Minibinder design against a DUF3783 domain protein

A tryptophan flanked by glutamates marks one side of the binding site on this target, a DUF3783 domain-containing protein from Oscillospiraceae. The rest of the site comprises a strand edge and the helices and loops around it.

Target sequence: MPKQTLLLYDPHGAPWVPKLRQMCAIQGLRLRTVEDADLGRPVAALAEGLRPAGEVQPFPPIPEPVLVFCSVGSQQLDRLLQALRKMEVPRTCLKAVLTQSNAQWPFYTLYEELSREREAMPG

Starting minibinder: QEEEVEAEEGETPEAFARRVAARGRPRVRPSPASDRVFVRVGDLVAIFFSVEVNGRRRFRLYFFPRQ

Computed backbone of the complex, before any changes:
């Protein structure tokens, strides 16, 4: 079974990130950070901390935090969302689950899709 | 009344969304106040979110309309 993992991209040092690190430690959730140099890497590779040598497609910086939940059950995900509320993570913060469908996408591609989907939601 | 569907023990969000999509479920949209997690299943996108119903938290899936 793959280890429960949270991927964090945090370009500007959001003030809730230190509490997020503490929550991951308490919950036994592996926290991995995504850097600008990694934006061309597949999301699944980043979840496992894999950064093979070689050419990586370049992408522009992402302007906001992104969270990706990897190998987390649905009930655990609900508990994590409740914890995020207590840390004051913005409700509009982009959040996704790693799935078979997006596992091989560059991280930047996942961001673009999430941004488009968030903008398309009514209300 | 809307049919309630709950995730099974140990069911991933991807598996839950796939199972609900196969059943042809009623649509409940997340409010702007909802905390939302996007779950892509093939060409479908589900929003996993919690709502409070009668003082209890319930999981909901909203399938994002696509082309």
């Amino acid at each position: 079974m793959p280890k429960q993992t949270l991927l964090l991209y945090d370009p500007h040092g959001a003030p809730w990130v230190p509490k997020l690190r503490q929550m991951c430690a308490i919950q036994g959730l592996r926290l991995r950070t995504v850097e600008d140099a990694d934006l061309g890497r597949p999301v699944a590779a980043l979840a496992e901390g894999l950064r093979p040598a070689g050419e990586v497609q370049p992408f522009p910086p992402i302007p906001e935090p992104v969270l990706v939940f990897c190998s987390v059950g649905s009930q655990q995900l609900d508990r994590l969302l409740q914890a995020l509320r207590k840390m004051e993570v913005p409700r509009t913060c982009l959040k996704a689950v790693l799935t078979q469908s997006n596992a091989q996408w560059p991280f930047y591609t996942l961001y673009e899709e999430l941004s488009r989907e968030r903008e398309a939601m009514p209300g | 009344q809307e049919e309630e569907v709950e995730a099974e023990e140990g069911e991933t969000p991807e598996a839950f969304a796939r199972r609900v999509a196969a059943r042809g479920r009623p649509r409940v949209r997340p409010s702007p106040a909802s905390d939302r997690v996007f779950v892509r299943v093939g060409d479908l996108v589900a929003i996993f979110f919690s709502v409070e119903v009668n003082g209890r938290r319930r999981f909901r899936l909203y399938f994002f309309p696509r082309q």

None of these binders was made or assayed, and all structures and binding effects are predictions. The binder has 67 residues, and every residue named here with a higher number belongs to the target, the rest to the binder.

At the start, the binder's first strand paired with the target's strand edge through the backbone of F38. V37 lay against target F69, L77 and L81, while R40 reached the tryptophan, W105, and its glutamates. A script chose the swaps, making each variant from the running best.

For the F48M and F64L variant, we expected stronger binding than the starting design's. In the second strand, F48 had rested against target S74, L77 and L81, whereas methionine only grazed S74 and L77. Loop residue L64 kept target E117 and M121 but gave up A120. These thinner contacts did not explain the gain. Both swaps were carried forward.

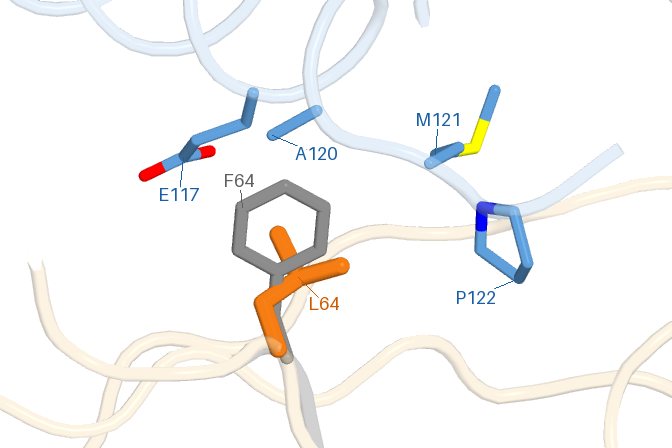
F64L beside target E117, A120 and M121, with the old side chain gray, the new one orange and target residues blue. Throughout, dashed lines are the polar contacts of just the one model drawn; some don't hold up in repeat predictions, and the text doesn't count them.

Introducing F16S and D35Y sharply lowered predicted affinity. F16, in the first helix, had only brushed target S74, but loop residue D35 had formed salt bridges with target R85 and K95. The variant could not be placed reliably, so the lost charge pairing was only a plausible cause, as was a loosened binder core.

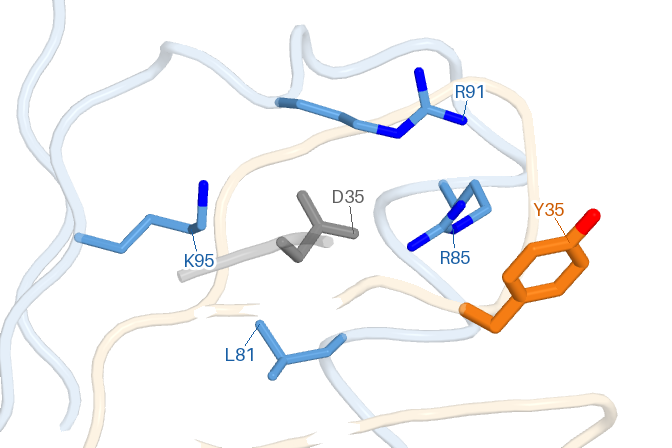
D35Y laid onto the earlier pose, near target R85, R91 and K95.

Modelled binding deteriorated after A33V and Y62V. The loop backbone at position 33 lost its hydrogen bond to target R91. In the third strand, Y62 had leaned on target P122, while the shorter valine found no lasting partner. Either loss could have mattered.

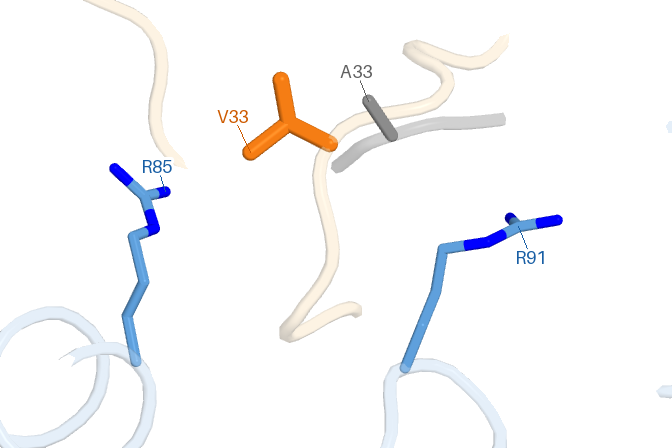
A33V near target R85 and R91.

In the predictions, A33D with F59P appeared to boost binding. D33 kept the backbone hydrogen bond to target R91 and brought negative charge toward a basic patch, while neighboring D35 gained contact with target L81 and R91. In the third strand, proline retained target D78 but let go of S74. The pair joined the running best, with no way to divide the credit.

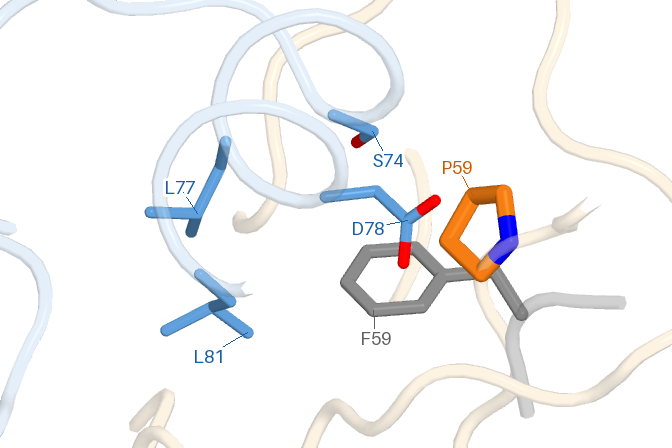
F59P near target S74, L77, D78 and L81.

For G42T with P59S, we expected much weaker binding than the running best's. Loop position 42 still hydrogen-bonded to target S101 through its backbone, but S59 hardly reached target D78, and D35 lost target L81. Glycine permits unusual backbone angles and proline restricts them, so either replacement may also have disturbed the binder's shape.

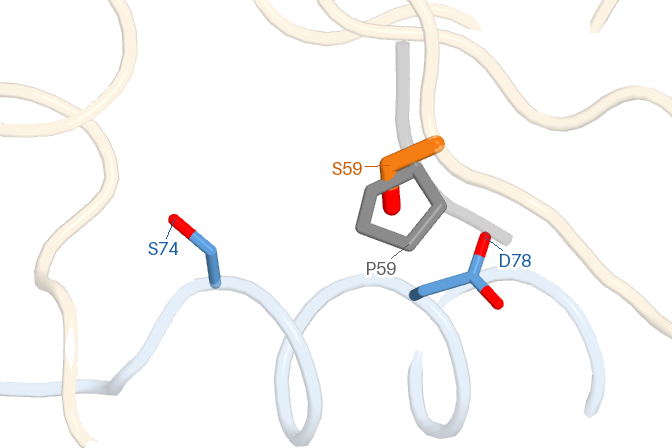
P59S near target S74 and D78.

Introducing E14R and R57Q greatly reduced computed affinity. E14, in the first helix, had lain against target T99 and Q100 and accepted a hydrogen bond from the Q100 backbone, which an arginine side chain cannot do. R57, in the third strand, had touched target Q82. No dependable pose emerged to show new contacts.

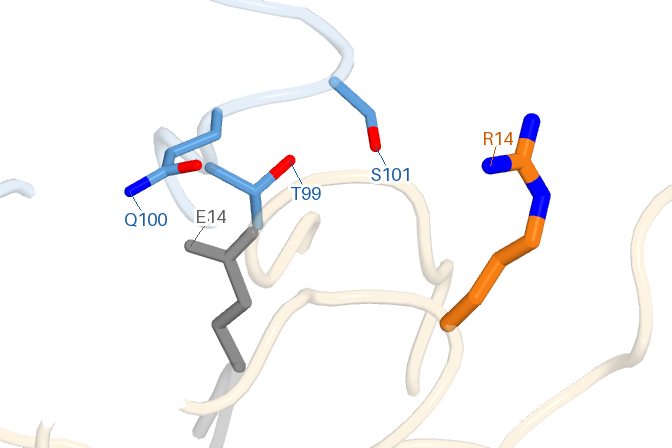
E14R laid onto the earlier pose, near target T99, Q100 and S101.

Predicted binding declined after S50A and L64P. In the second strand, alanine lacked the hydroxyl with which S50 had hydrogen-bonded to target D78. Proline at 64 lost target E117 and only skimmed M121, so polar and nonpolar contacts were given up together.

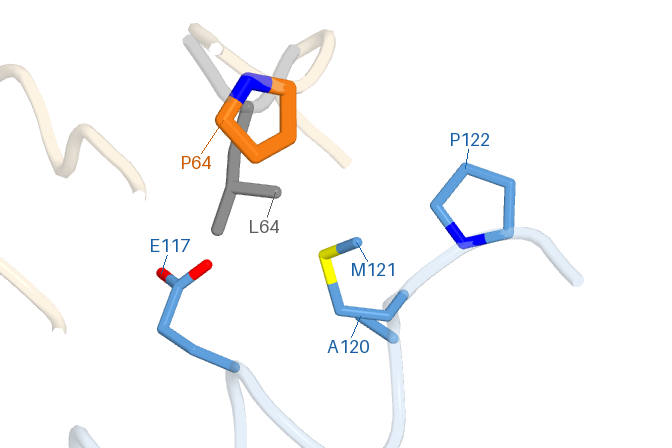
L64P near target E117, A120 and M121.

As modelled, R36Y with R58K appeared to strengthen binding. Loop residue Y36 stayed against target M121 and added a backbone hydrogen bond to target K95, while the bond to target R91 passed from D33 to P32. Position 58, in the third strand, remained marginal to target D78. The contacts pointed toward the tyrosine, though it was never tried alone. Both swaps were kept.

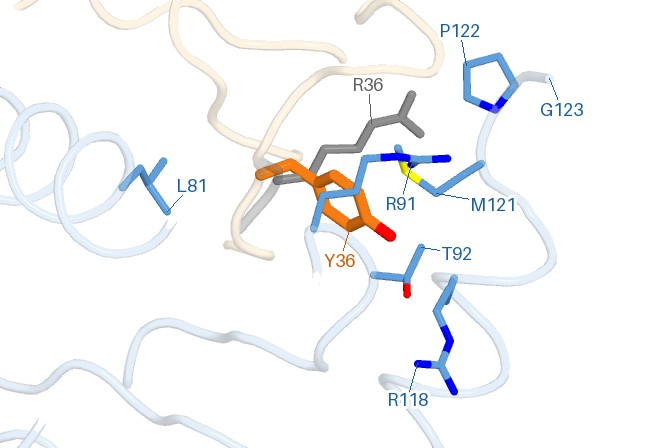
R36Y near target R91, R118 and M121.

For the P32D and F38R variant, we expected weaker binding. Both positions kept their backbone hydrogen bonds. However, the F38 ring had nestled among target A96, L114, E117, R118 and M121, and arginine lost E117 and R118 despite bonding to the backbone of L114. A charged group probably suited this surface less well than a hydrophobic one.

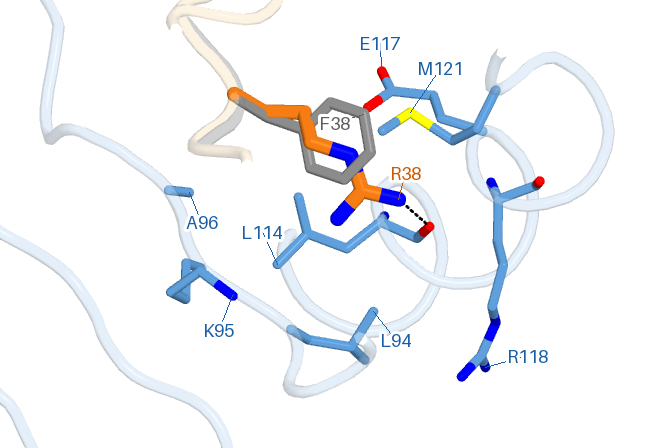
F38R among target A96, L114, E117, R118 and M121.

Introducing D35E and V37P cut predicted affinity steeply. Glutamate preserved the charge at 35 but lost the salt bridge to target R85, suggesting that length mattered. Proline at 37 lost target F69 and A96, and adjacent Y36 lost its bond to target K95, consistent with a distorted strand.

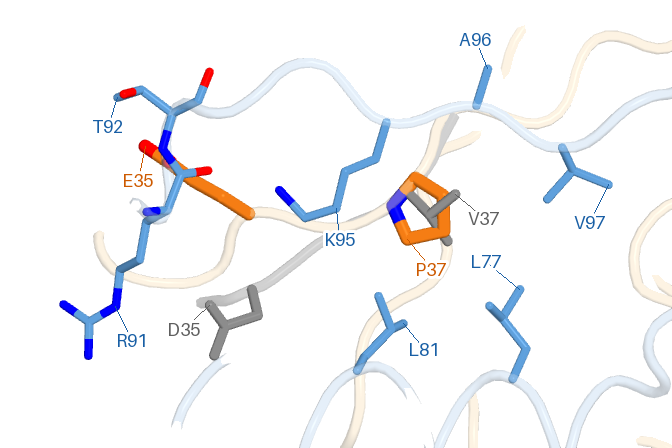
V37P and D35E near target L77, L81, R91 and K95.

Computed binding worsened after P13V and S50P. In the first helix, V13 traded contact with target G73 for a backbone hydrogen bond to target V72. P50 could not hydrogen-bond to target D78, and new bonds from R57 to that aspartate apparently did not compensate.

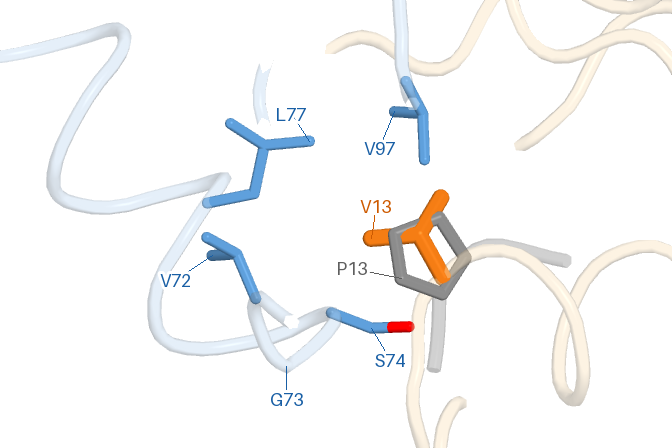
P13V near target V72, S74, L77 and V97.

In the calculations, R40V with G42Y appeared to compromise binding severely. R40 had lain along target W105 and formed salt bridges with target E113 and E117. Valine still touched the tryptophan but could not pair with the acids. Both positions kept their backbone hydrogen bonds, making the lost charge a likely cause, although replacing G42 may have contributed.

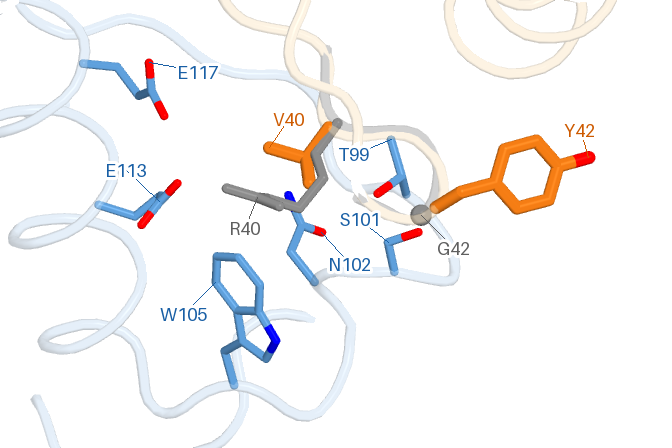
R40V and G42Y near target S101, W105, E113 and E117.

For D33Q with V37R, we expected far weaker binding than the running best's. The D33 backbone had bonded to target R85, and V37 had filled the hollow formed by target F69, L77, L81, K95 and A96. No trustworthy arrangement of the complex was found. A long, charged arginine would plausibly fit that largely nonpolar space badly.

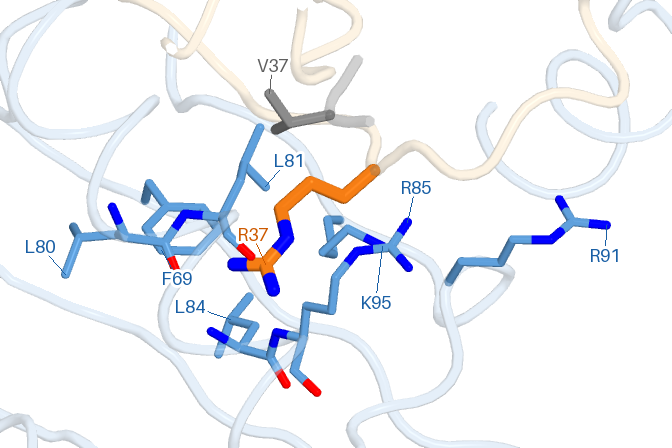
V37R laid onto the earlier pose, near target F69, L81, R85 and K95.

Introducing E8D and E14R lowered modelled affinity drastically. Loop residue E8 had scarcely met target Q75, whereas E14 had held the backbone of target Q100. Again the binder's placement was uncertain. Seeing this with different partner swaps cast suspicion on the charge reversal at 14.

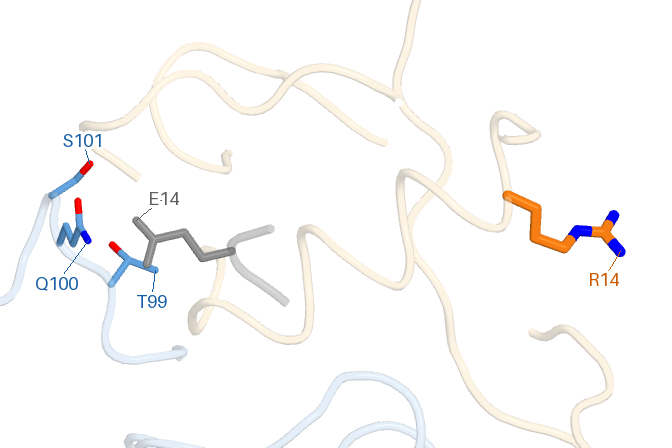
E14R superimposed on the earlier pose, beside target T99, Q100 and S101.

Predicted binding remained comparable after F38M and I47V. Methionine preserved the strand pairing and still lay against target L114, E117 and M121, while V47 in the second strand kept target M121. A flexible hydrophobic chain seemed able to stand in for the ring, but the running best was unchanged.

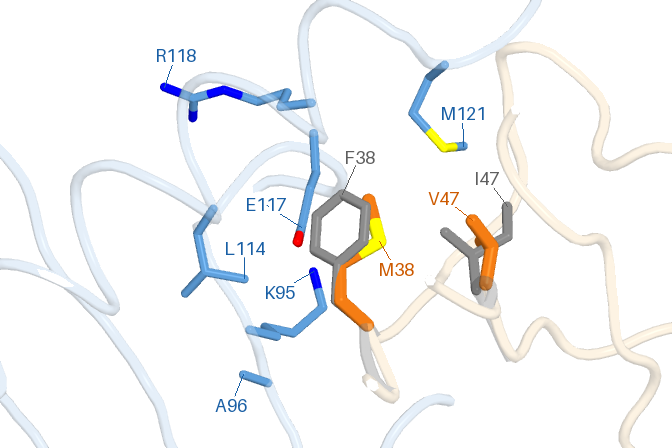
F38M and I47V near target L114, E117 and M121.

As computed, T12S with P32Y appeared to be neutral. These loop positions bonded to target S74 and R91, respectively, both before and after. The bonds came from the backbone, which probably explained the tolerance. Neither swap was retained.

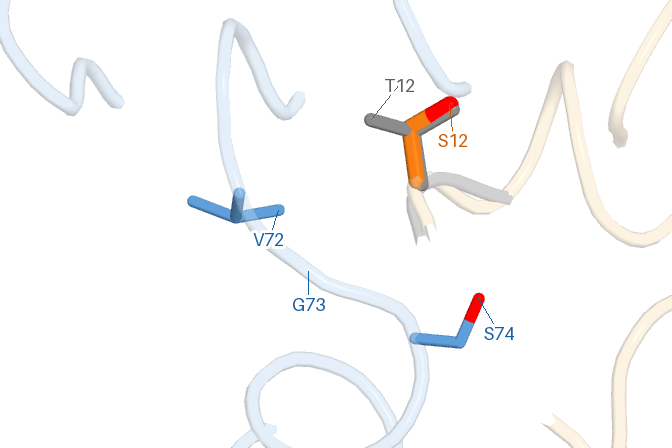
T12S near target V72, G73 and S74.

For T12N with V39I, we expected binding on par with the running best's. N12 maintained the backbone bond to target S74, and I39 in the first strand rested on target V97 as valine had. The extra carbon brought no evident benefit, and the pair was set aside.

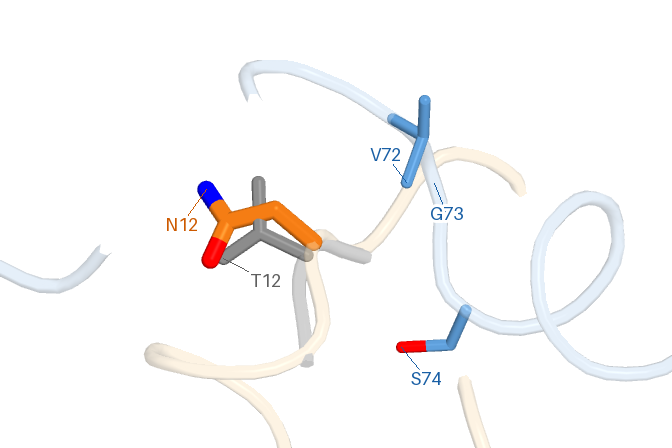
T12N near target V72, G73 and S74.

Introducing P32N and S50L greatly lowered predicted affinity. N32 kept the backbone bond to target R91, but L50 replaced a hydrogen bond with nonpolar bulk against target D78 and Q82. Crowding a carboxylate without giving it a polar partner was the likelier problem.

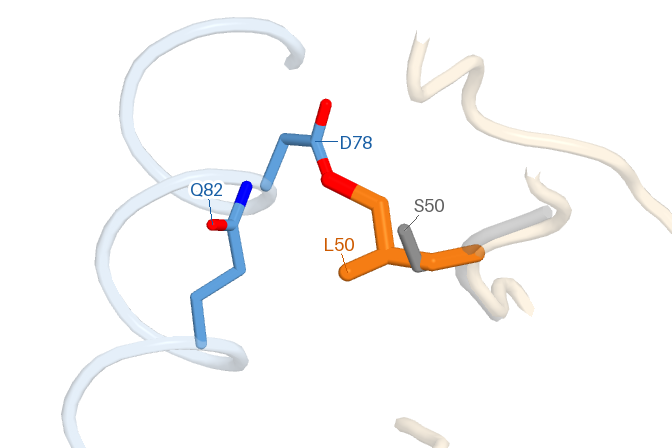
S50L near target D78 and Q82.

Modelled binding deteriorated after F49Y and P59W. Position 49, in the second strand, lost its faint contact with target D78 and L81. W59 spread from target D78 onto L77 and L81, while V37 lost both leucines, suggesting that the large ring displaced a better fit.

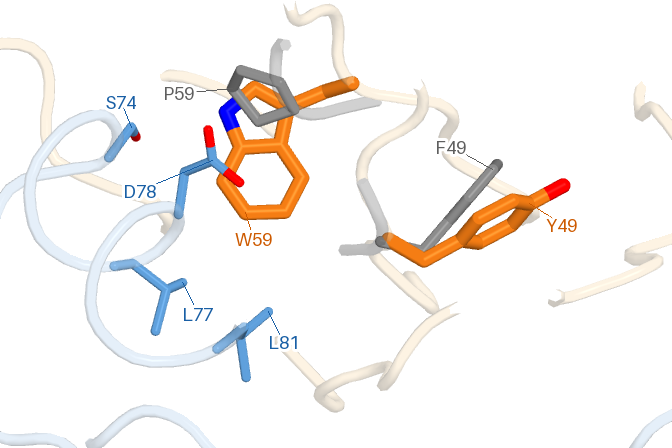
P59W and F49Y near target L77, D78 and L81.

The best design overall carried A33D, R36Y, F48M, R58K, F59P and F64L. It was predicted to bind far better than the start, with a confidently modelled interface.

Final minibinder: QEEEVEAEEGETPEAFARRVAARGRPRVRPSPDSDYVFVRVGDLVAIMFSVEVNGRRKPRLYFLPRQ

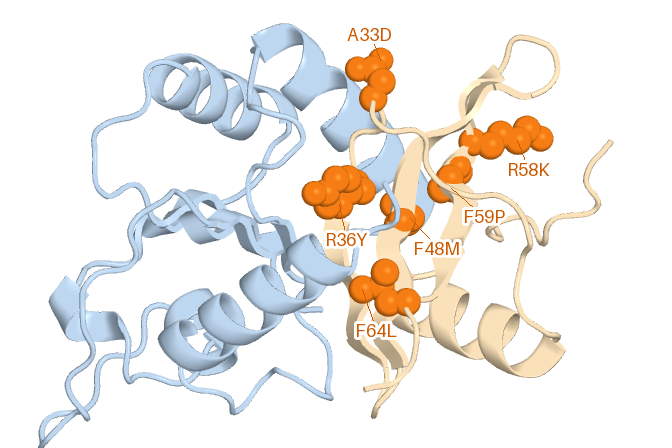
The final complex, with the target pale blue, the binder pale orange and side chains that differ from the start as orange spheres.

The predictions favored a binder whose first strand paired with target K95 and V97, with a compact hydrophobic residue at 37, phenylalanine or methionine at 38, and arginine at 40 to meet target W105, E113 and E117. Around that strand they favored E14 for the backbone of target Q100, D35 for target R85 and the small hydroxyl of S50 for target D78. Y36, D33, P59, M48 and L64 belonged to favorable pairs, and since every swap had a partner, all individual preferences remain inferences.

Positions 12, 32, 39 and 47 tolerated some change. The predictions argued against arginine at 14, 37 or 38, proline at 37, 50 or 64, serine or tryptophan at 59, and replacing G42. They also disfavored stripping away the side chains that gave the target's charged residues a polar partner.